# Designing a minibinder against a DUF6378 protein

The target is a DUF6378 domain-containing protein from Gammaproteobacteria, or possibly one domain of it.

Target sequence: MSDVDSTLNERGARYGNYSDVASTTQQLMAIVECGANYEHLNAEQKTSLFMICNKIARAVNGDPQYFDNYRDIAGYAALAERACEAVRGADAP

Starting binder, 80 residues: SKEAVRELKELLGLSEDDFVDFAAFNPKVLKEVAEEAKKKGKELIYNFYKENEEKFEKLPSLSDEEKYEIALGILEKALQ

This is the structural model for those sequences.
Amino acid sequence: MSDVDSTLNERGARYGNYSDVASTTQQLMAIVECGANYEHLNAEQKTSLFMICNKIARAVNGDPQYFDNYRDIAGYAALAERACEAVRGADAP
Amino acid sequence: SKEAVRELKELLGLSEDDFVDFAAFNPKVLKEVAEEAKKKGKELIYNFYKENEEKFEKLPSLSDEEKYEIALGILEKALQ
């Protein structure tokens, strides 16, 4: 059995309290989901947006100098870009 | 299964910590991922979701701590 309590404690110093992070993430996602076209996003785009919100939540509830939170936002944004369905027209291959 | 988790992590770009958070707090989108995976012939991802579907479906009704505990347990079992 992995030690869930140990995992959550280790995360708290860098990411913030798990309840605060969860709350901030869910509030951000509630706003995101109110976007008129949210349900037109594919699952990969929705996943990336969730993780971006989660990293923002970690950054503002945990150690604001933990650079992985910001690097990960850039990474998930790149994944969301890759997940865009091919745009017909000027950008089509 | 280890293979299903690896495929999910590659598809979504998720570390293990990120997967736990994603699965714990956005199981609805995880379901969407699994259903799309089935359409694309990625049966390992779909089967992983279906094996744990009852647990994922219960998460929205649980406390945040319980969500983490369940999501972490699912990940640990899959990696065995």

The site is helical. It combines nonpolar and aromatic surface, including target L8, Y18, F50, M51 and Y76, with the positive charges of target R11, K46, K55 and R58. All structures and binding outcomes here are predicted, not measured.

Substitutions are always in the binder, and each mutant is compared with the baseline, the best design so far.

## D64->Y and E69->K

In helix 5, binder D64 rests on target A22, and binder E69 grazes target V4. With both substitutions in place, the binder is predicted to bind about the same. The tyrosine spreads over target Y18, S19, A22 and S23 and hydrogen-bonds to Q26, but hydrogen bonds to target N54 and Y76 disappear, perhaps cancelling the gain. Neither substitution is kept.

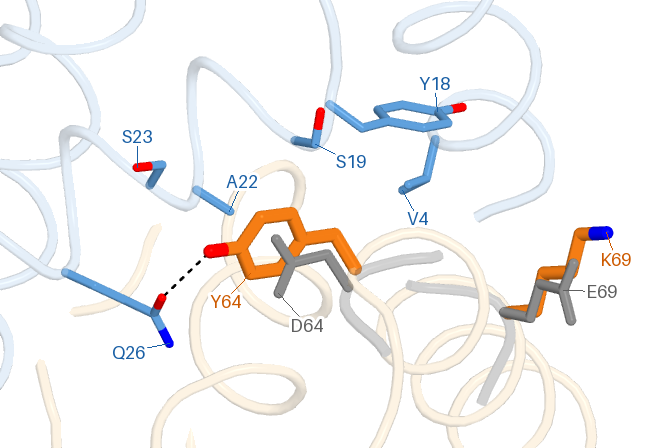
D64->Y and E69->K near target V4, Y18, A22 and Q26, with old side chains gray, new ones orange and target residues blue. In every panel, a dashed line is a polar contact in that particular model; the text goes by what most predictions agree on, which may be fewer bonds.

## E65->I and Y68->E

Binder E65 hydrogen-bonds to target Y18, while binder Y68 lies against target L8, R11 and Y18. Once both are replaced, the binder is expected to grip more loosely than the baseline. Its position becomes uncertain, possibly because helix 5 loses both a hydrogen bond and aromatic packing.

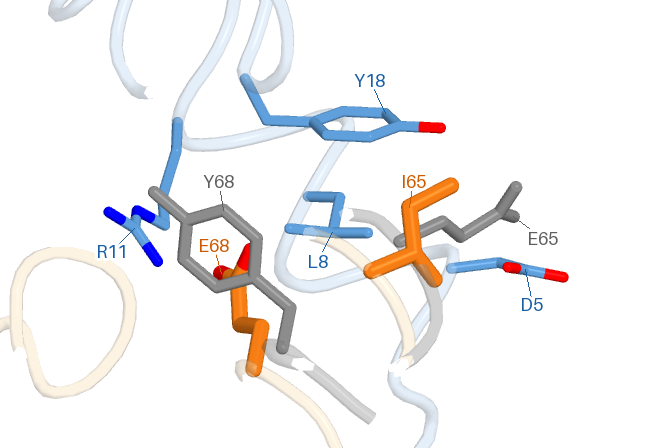
Y68->E and E65->I, laid onto the earlier pose, with target D5, L8, R11 and Y18.

## N26->F and V33->F

Binder loop residue N26 touches target F50, and binder V33, in helix 3, touches target A43. It would seem that two phenylalanines leave predicted affinity where it was. They reach further, to target M29, K46 and E44, but extra contact alone is apparently insufficient. The baseline stays.

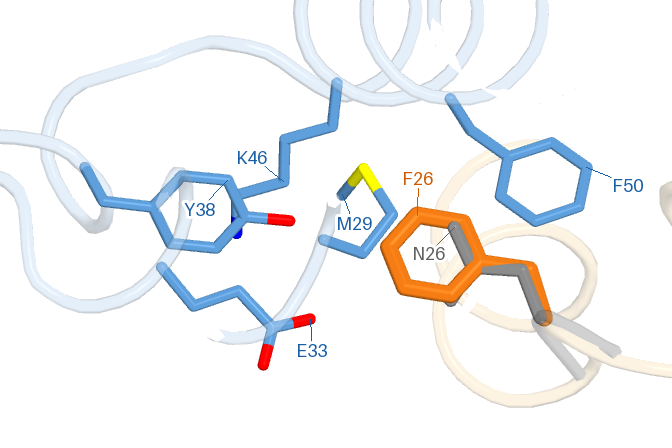
N26->F beside target M29, K46 and F50.

## L12->T, D18->Y and L72->V

Binder D18, in helix 2, forms salt bridges with target K55 and R58 and a hydrogen bond with target Y76. Binder L12 and L72 touch target T47 and V4, respectively. Introduce these substitutions and you get a large decline in predicted binding. No reliable complex emerges. Tyrosine cannot supply the aspartate's charge, a likely cause, although shortening the leucines may contribute.

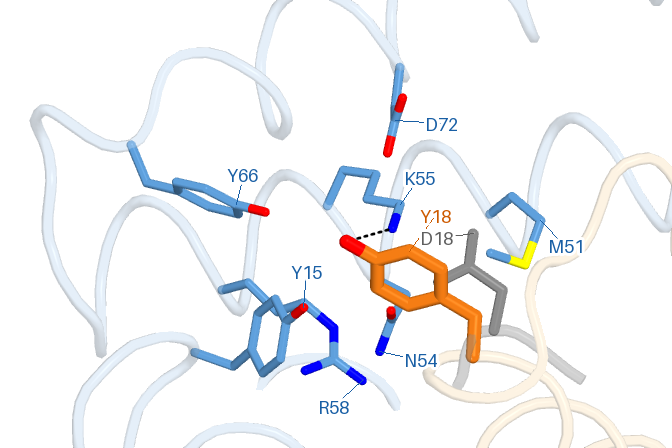
D18->Y among target M51, K55, R58 and D72.

## L12->M and F22->V

Binder L12, in helix 1, meets target T47, and binder F22, in helix 2, meets target T47 and F50. With this pair in place, modelled binding is about the same, and the baseline stays. Methionine retains target T47, while valine contacts target F50 and M51, suggesting that a smaller nonpolar group can serve this patch.

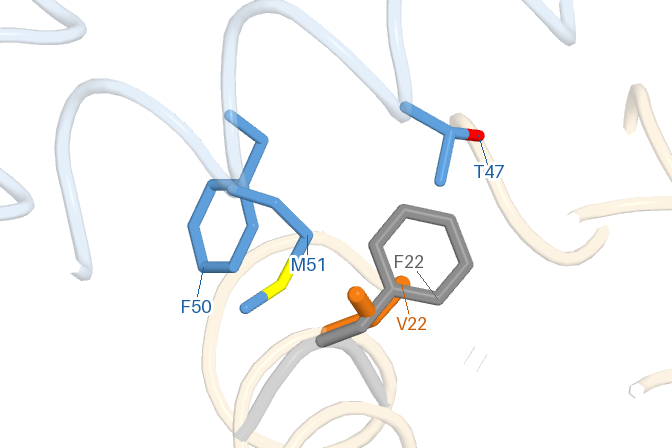
F22->V against target T47, F50 and M51.

## D18->W and N26->M

Binder D18 pairs with target K55 and R58, and binder N26 leans on target F50. Once these substitutions are made, the predicted grip is far looser. The binder cannot be placed with confidence. Since position 26 accepts phenylalanine in an earlier mutant, the likelier cause is a bulky, neutral ring replacing the aspartate.

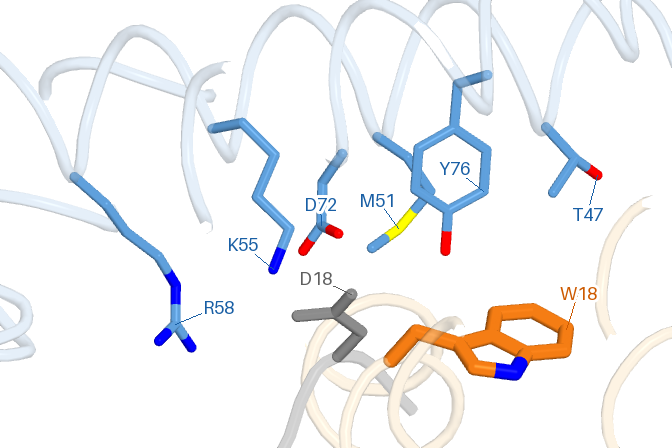
D18->W among target M51, K55, R58 and Y76.

## L12->I, D17->R and E76->D

Binder L12 contacts target T47, binder D17 skims target R11, Y15 and R58, and binder E76 has no steady partner. These substitutions seem to leave computed affinity about level, and none is kept. Arginine lies against target Y15 but near the positive R58, so packing and repulsion may offset each other.

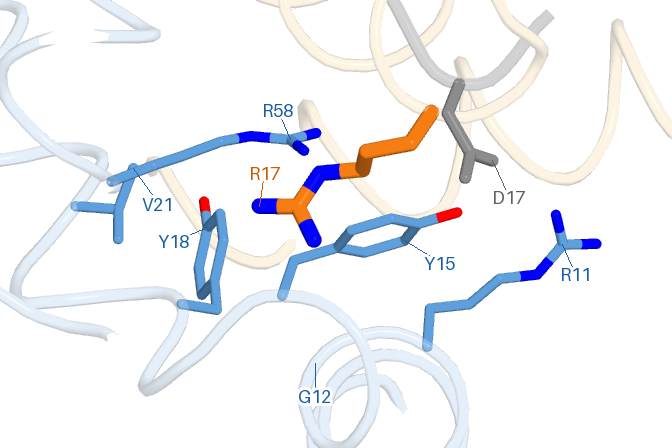
D17->R near target R11, Y15 and R58.

## L44->A and E69->K

Binder L44, in helix 4, makes no lasting target contact, and binder E69 only brushes target V4. Introduce this pair and predicted binding falls steeply. No dependable pose remains, and interface contacts do not explain why. Because E69->K is tolerated alongside D64->Y, L44->A may be undermining the binder's own fold.

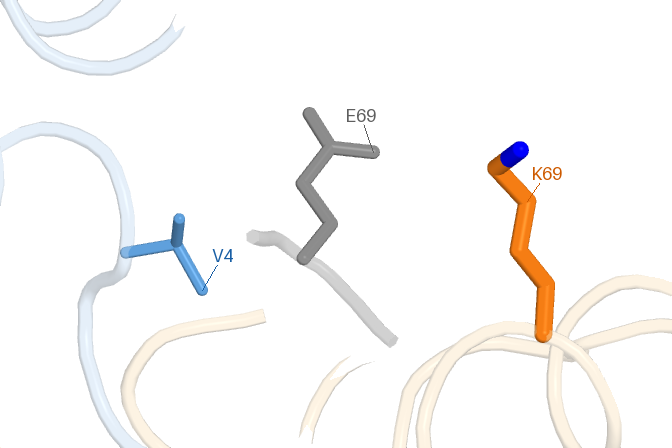
E69->K, laid onto the earlier pose, beside target V4.

## L14->K and Y68->E

Binder loop residue L14 nestles against target M51 and Y76, while binder Y68 covers target L8, R11 and Y18. With both replaced, the binder is predicted to bind far worse. Its placement is unresolved. Each substitution puts a charge against partly nonpolar surface, where shedding water is probably costly.

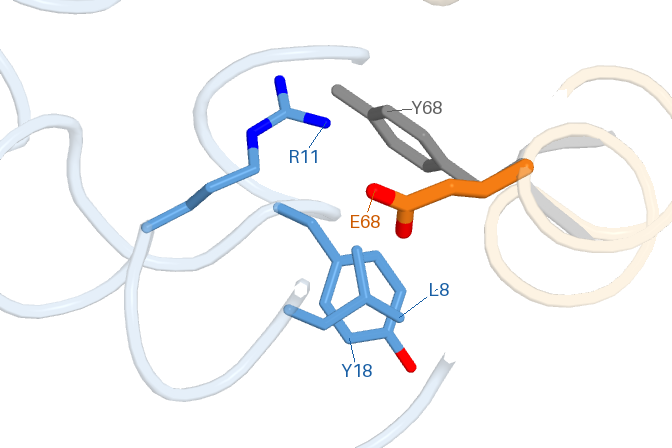
Y68->E, laid onto the earlier pose, with target L8, R11 and Y18.

## D17->R, F22->R and E32->K

Binder D17 lies near target R11 and R58, binder F22 rests on target T47 and F50, and binder E32 forms a salt bridge with target K46. Once all three turn positive, the expected grip is far looser. No clear arrangement emerges. Repulsion from the site's basic residues and lost nonpolar packing are both plausible causes.

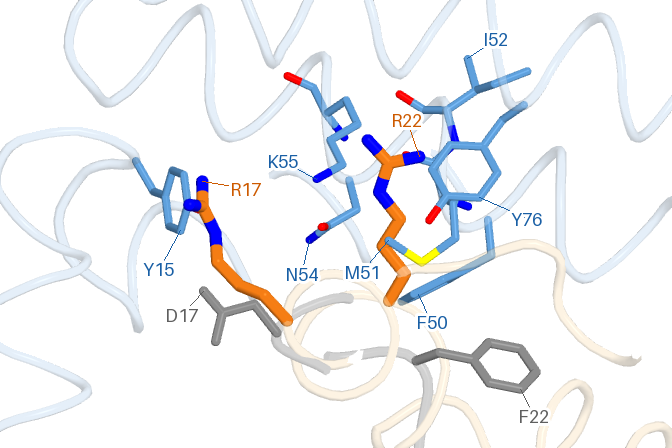
F22->R and D17->R, laid onto the earlier pose, near target Y15, F50, M51 and K55.

## L11->F and F25->L

Binder L11 just reaches target E44, and binder F25, in helix 2, sits on target A22 and F50. It would seem that this pair leaves predicted affinity far higher, and the mutant becomes the baseline.

Leucine keeps both contacts and adds target T25 and Q26, while binder F11 remains marginal. Elsewhere, binder D17 gains a hydrogen bond to target Y15 and binder K28 a salt bridge to target E39, though a backbone hydrogen bond to target Y76 is lost. Branched leucine may fit better than a flat ring, but neither substitution is tested alone.

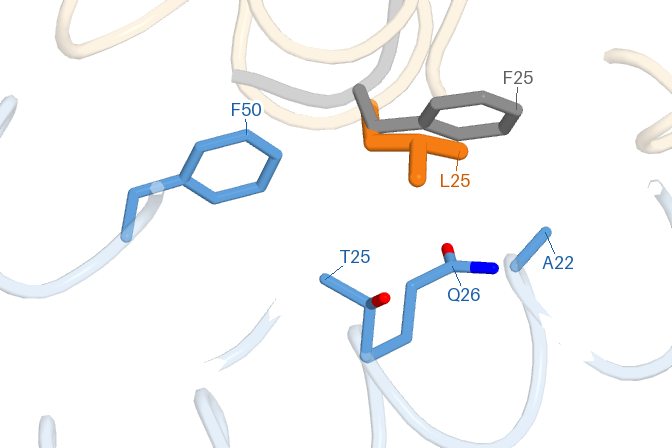
F25->L among target A22, T25, Q26 and F50.

## L25->F, V33->I and D64->P

Binder L25 contacts target A22, T25, Q26 and F50, binder V33 grazes target A43 and T47, and binder D64 now hydrogen-bonds to target Q26. Introduce these substitutions and you get a large predicted decline. Phenylalanine misses target A22 and T25, and proline loses the hydrogen bond. This fits a preference for leucine at position 25 without isolating it.

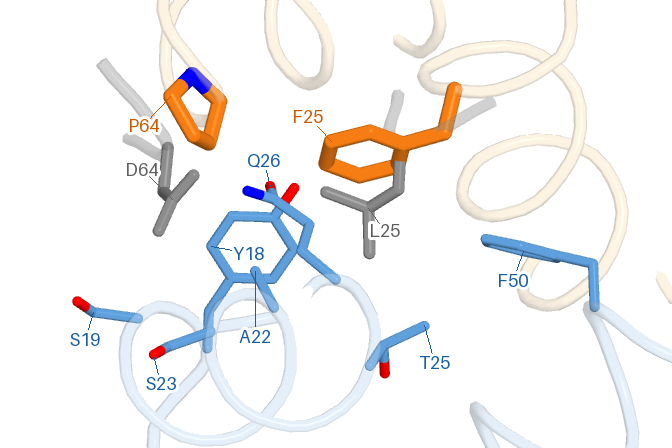
L25->F and D64->P near target Y18, A22, T25, Q26 and F50.

## D18->M, V29->W and E69->I

Binder D18 bridges target K55 and R58, while binder V29 and E69 touch target K46 and V4, respectively. With these substitutions in place, modelled binding is far worse. The complex is poorly defined. Even flexible methionine accompanies a loss at position 18, hinting that charge matters, though the tryptophan could also crowd the interface.

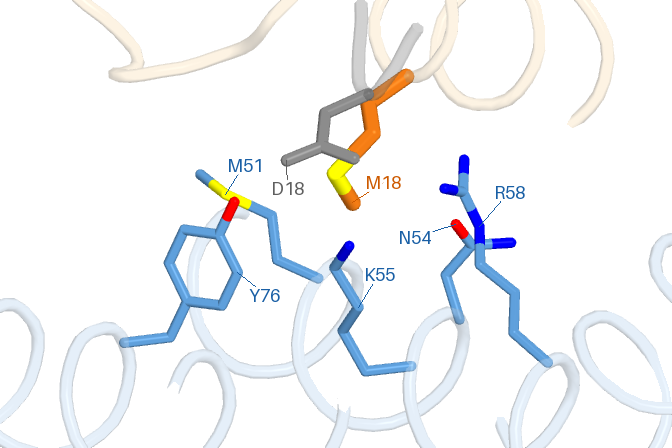
D18->M among target M51, K55, R58 and Y76.

## L14->Y, K28->L and E32->M

Binder L14 meets target M51 and Y76, while binder K28 and E32 pair with target E39 and K46, respectively. Once they are replaced, the binder is predicted to grip far more loosely. No trustworthy pose is found. Helix 3 can no longer form those salt bridges, and tyrosine may be too bulky for the loop position.

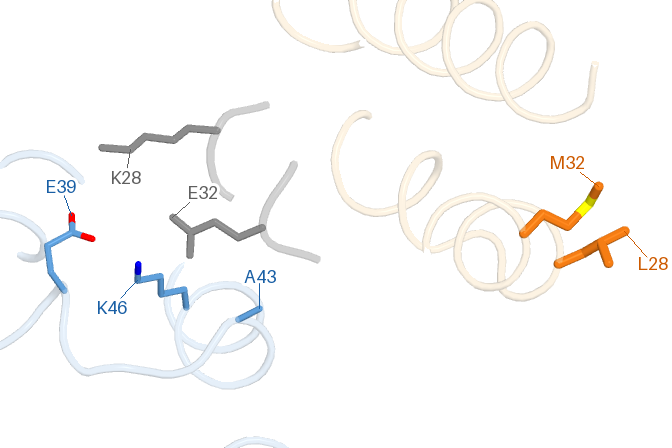
E32->M and K28->L, laid onto the earlier pose, with target E39, A43 and K46.

## G13->V, F22->N and E69->L

Binder G13 skims target Y76, binder F22 covers target T47 and F50, and binder E69 touches target V4. These substitutions appear to leave computed affinity far lower. Valine reaches target L79 and leucine retains target V4, but asparagine keeps only target F50. A polar amide may suit this patch less than the tolerated F22->V, and losing glycine may strain the loop.

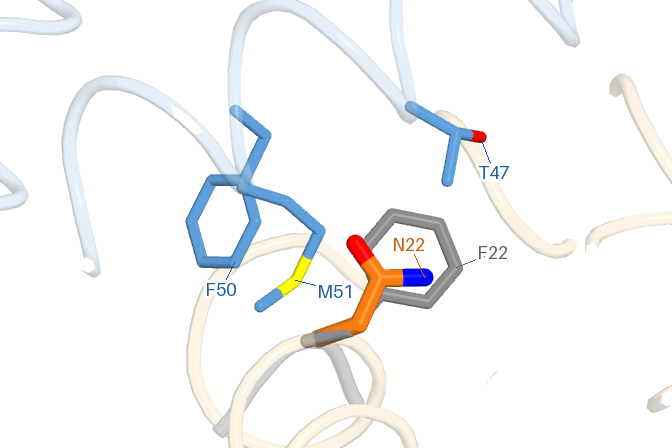
F22->N beside target T47, F50 and M51.

## L25->Y, N26->F and E65->P

Binder L25 sits among target A22, T25, Q26 and F50, while binder N26 and E65 touch target F50 and Y18, respectively. Introduce this trio and predicted binding drops sharply. Phenylalanine adds target M29, but tyrosine loses target T25 and Q26, and the salt bridge to target E39 breaks. A ring again seems ill suited to position 25, although proline may also disturb helix 5.

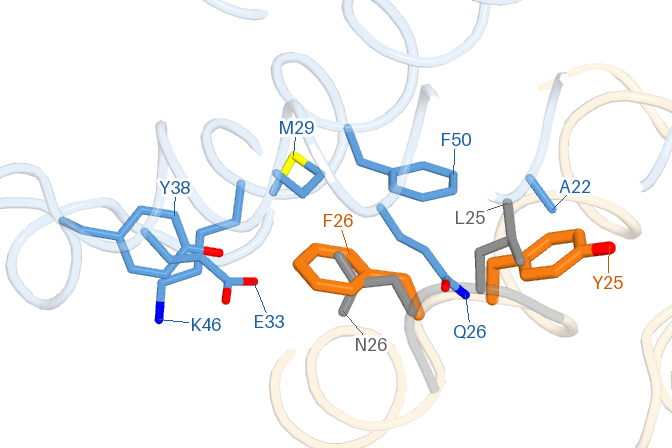
L25->Y and N26->F near target A22, Q26, M29 and F50.

## D21->M, K40->G and E69->L

Binder D21 forms salt bridges with target R11 and R58 and hydrogen-bonds to target N54. Binder K40 pairs with target E44, and binder E69 touches target V4. With these substitutions in place, the binder is expected to bind far worse. Methionine contacts only target Y18, and the other new residues lack steady partners. The lost charge pairs are the probable cause.

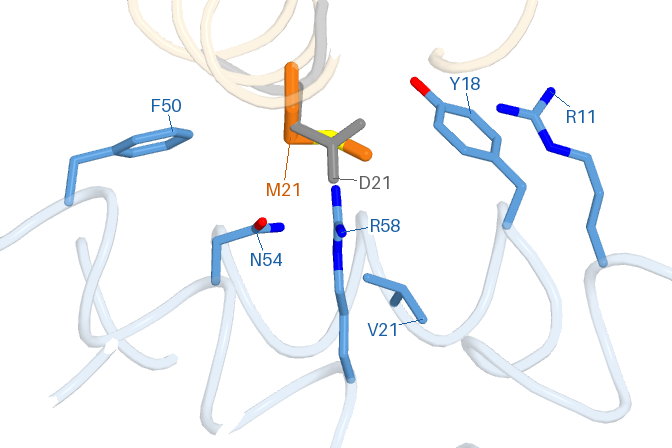
D21->M among target R11, Y18, N54 and R58.

## Y68->Q and E76->R

Binder Y68 rests on target L8 and Y18, and binder E76 brushes target D3. Once both are changed, the modelled grip is looser than the baseline's. Yet glutamine keeps those partners and hydrogen-bonds to target R11, while arginine bonds with target D3 and T7. These gains may not repay the loss of the ring and of bonds elsewhere to target E39 and Q26.

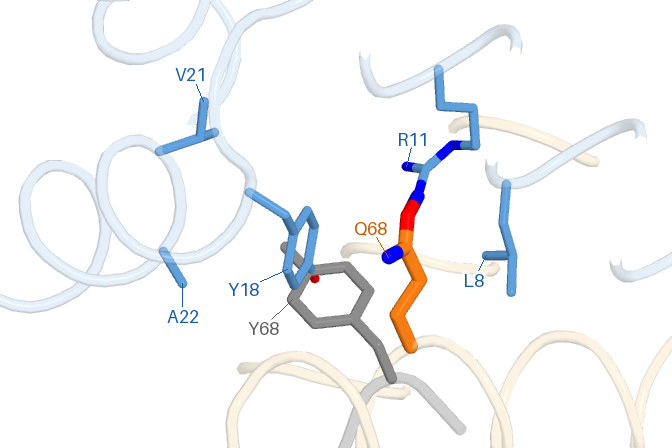
Y68->Q beside target L8, R11 and Y18.

## L14->M, K42->L and D64->N

Binder L14 lies against target M51 and Y76, binder loop residue K42 has no steady partner, and binder D64 contacts target A22 and Q26. It would seem that these substitutions leave predicted affinity higher, and all are carried forward.

Methionine keeps both of leucine's partners, asparagine hydrogen-bonds to target S19, and binder L42 stays off the interface. A more adaptable nonpolar contact, the relocated hydrogen bond or an effect on the fold could each contribute.

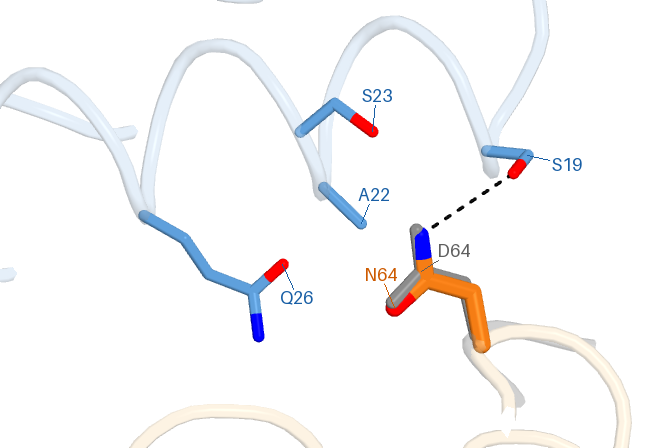
D64->N near target S19, A22, S23 and Q26.

## The resulting design and what the target wants

The best design carries L11->F, L14->M, F25->L, K42->L and D64->N, and is predicted to bind far better than the start, with a confidently modelled interface.

Final sequence: SKEAVRELKEFLGMSEDDFVDFAALNPKVLKEVAEEAKKKGLELIYNFYKENEEKFEKLPSLSNEEKYEIALGILEKALQ

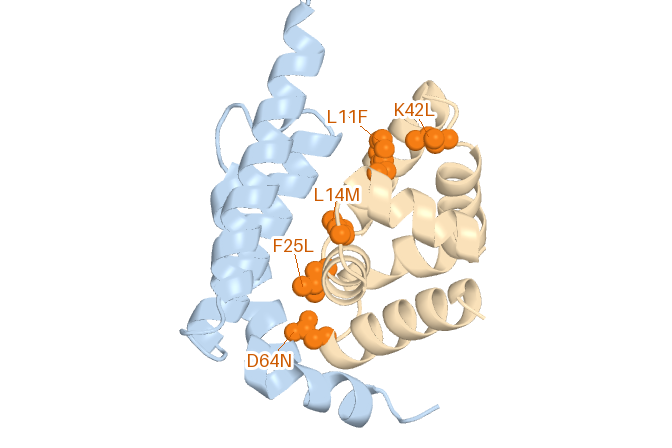
The whole final complex, with the target pale blue, the binder pale orange and side chains that differ from the start as orange spheres.

The predictions favor an interface centered on binder helix 2. Aspartates at 17, 18 and 21 face the basic cluster of target R11, K55 and R58, while a nonpolar residue at 22 and leucine at 25 cover the surface around target F50.

Around that center, they favor methionine or leucine at binder position 14 against target M51 and Y76, and tyrosine at 68 against target L8 and Y18. Binder K28, E32 and K40 supply complementary charges to target E39, K46 and E44, and a hydrogen-bonding side chain appears to suit position 64.

They disfavor removing the charge at binder positions 18 or 21, placing polar or charged groups at 22 or rings at 25, and trimming binder L44. Because every mutant combines substitutions, these preferences remain inferences. Added contacts alone do not ensure better predicted binding.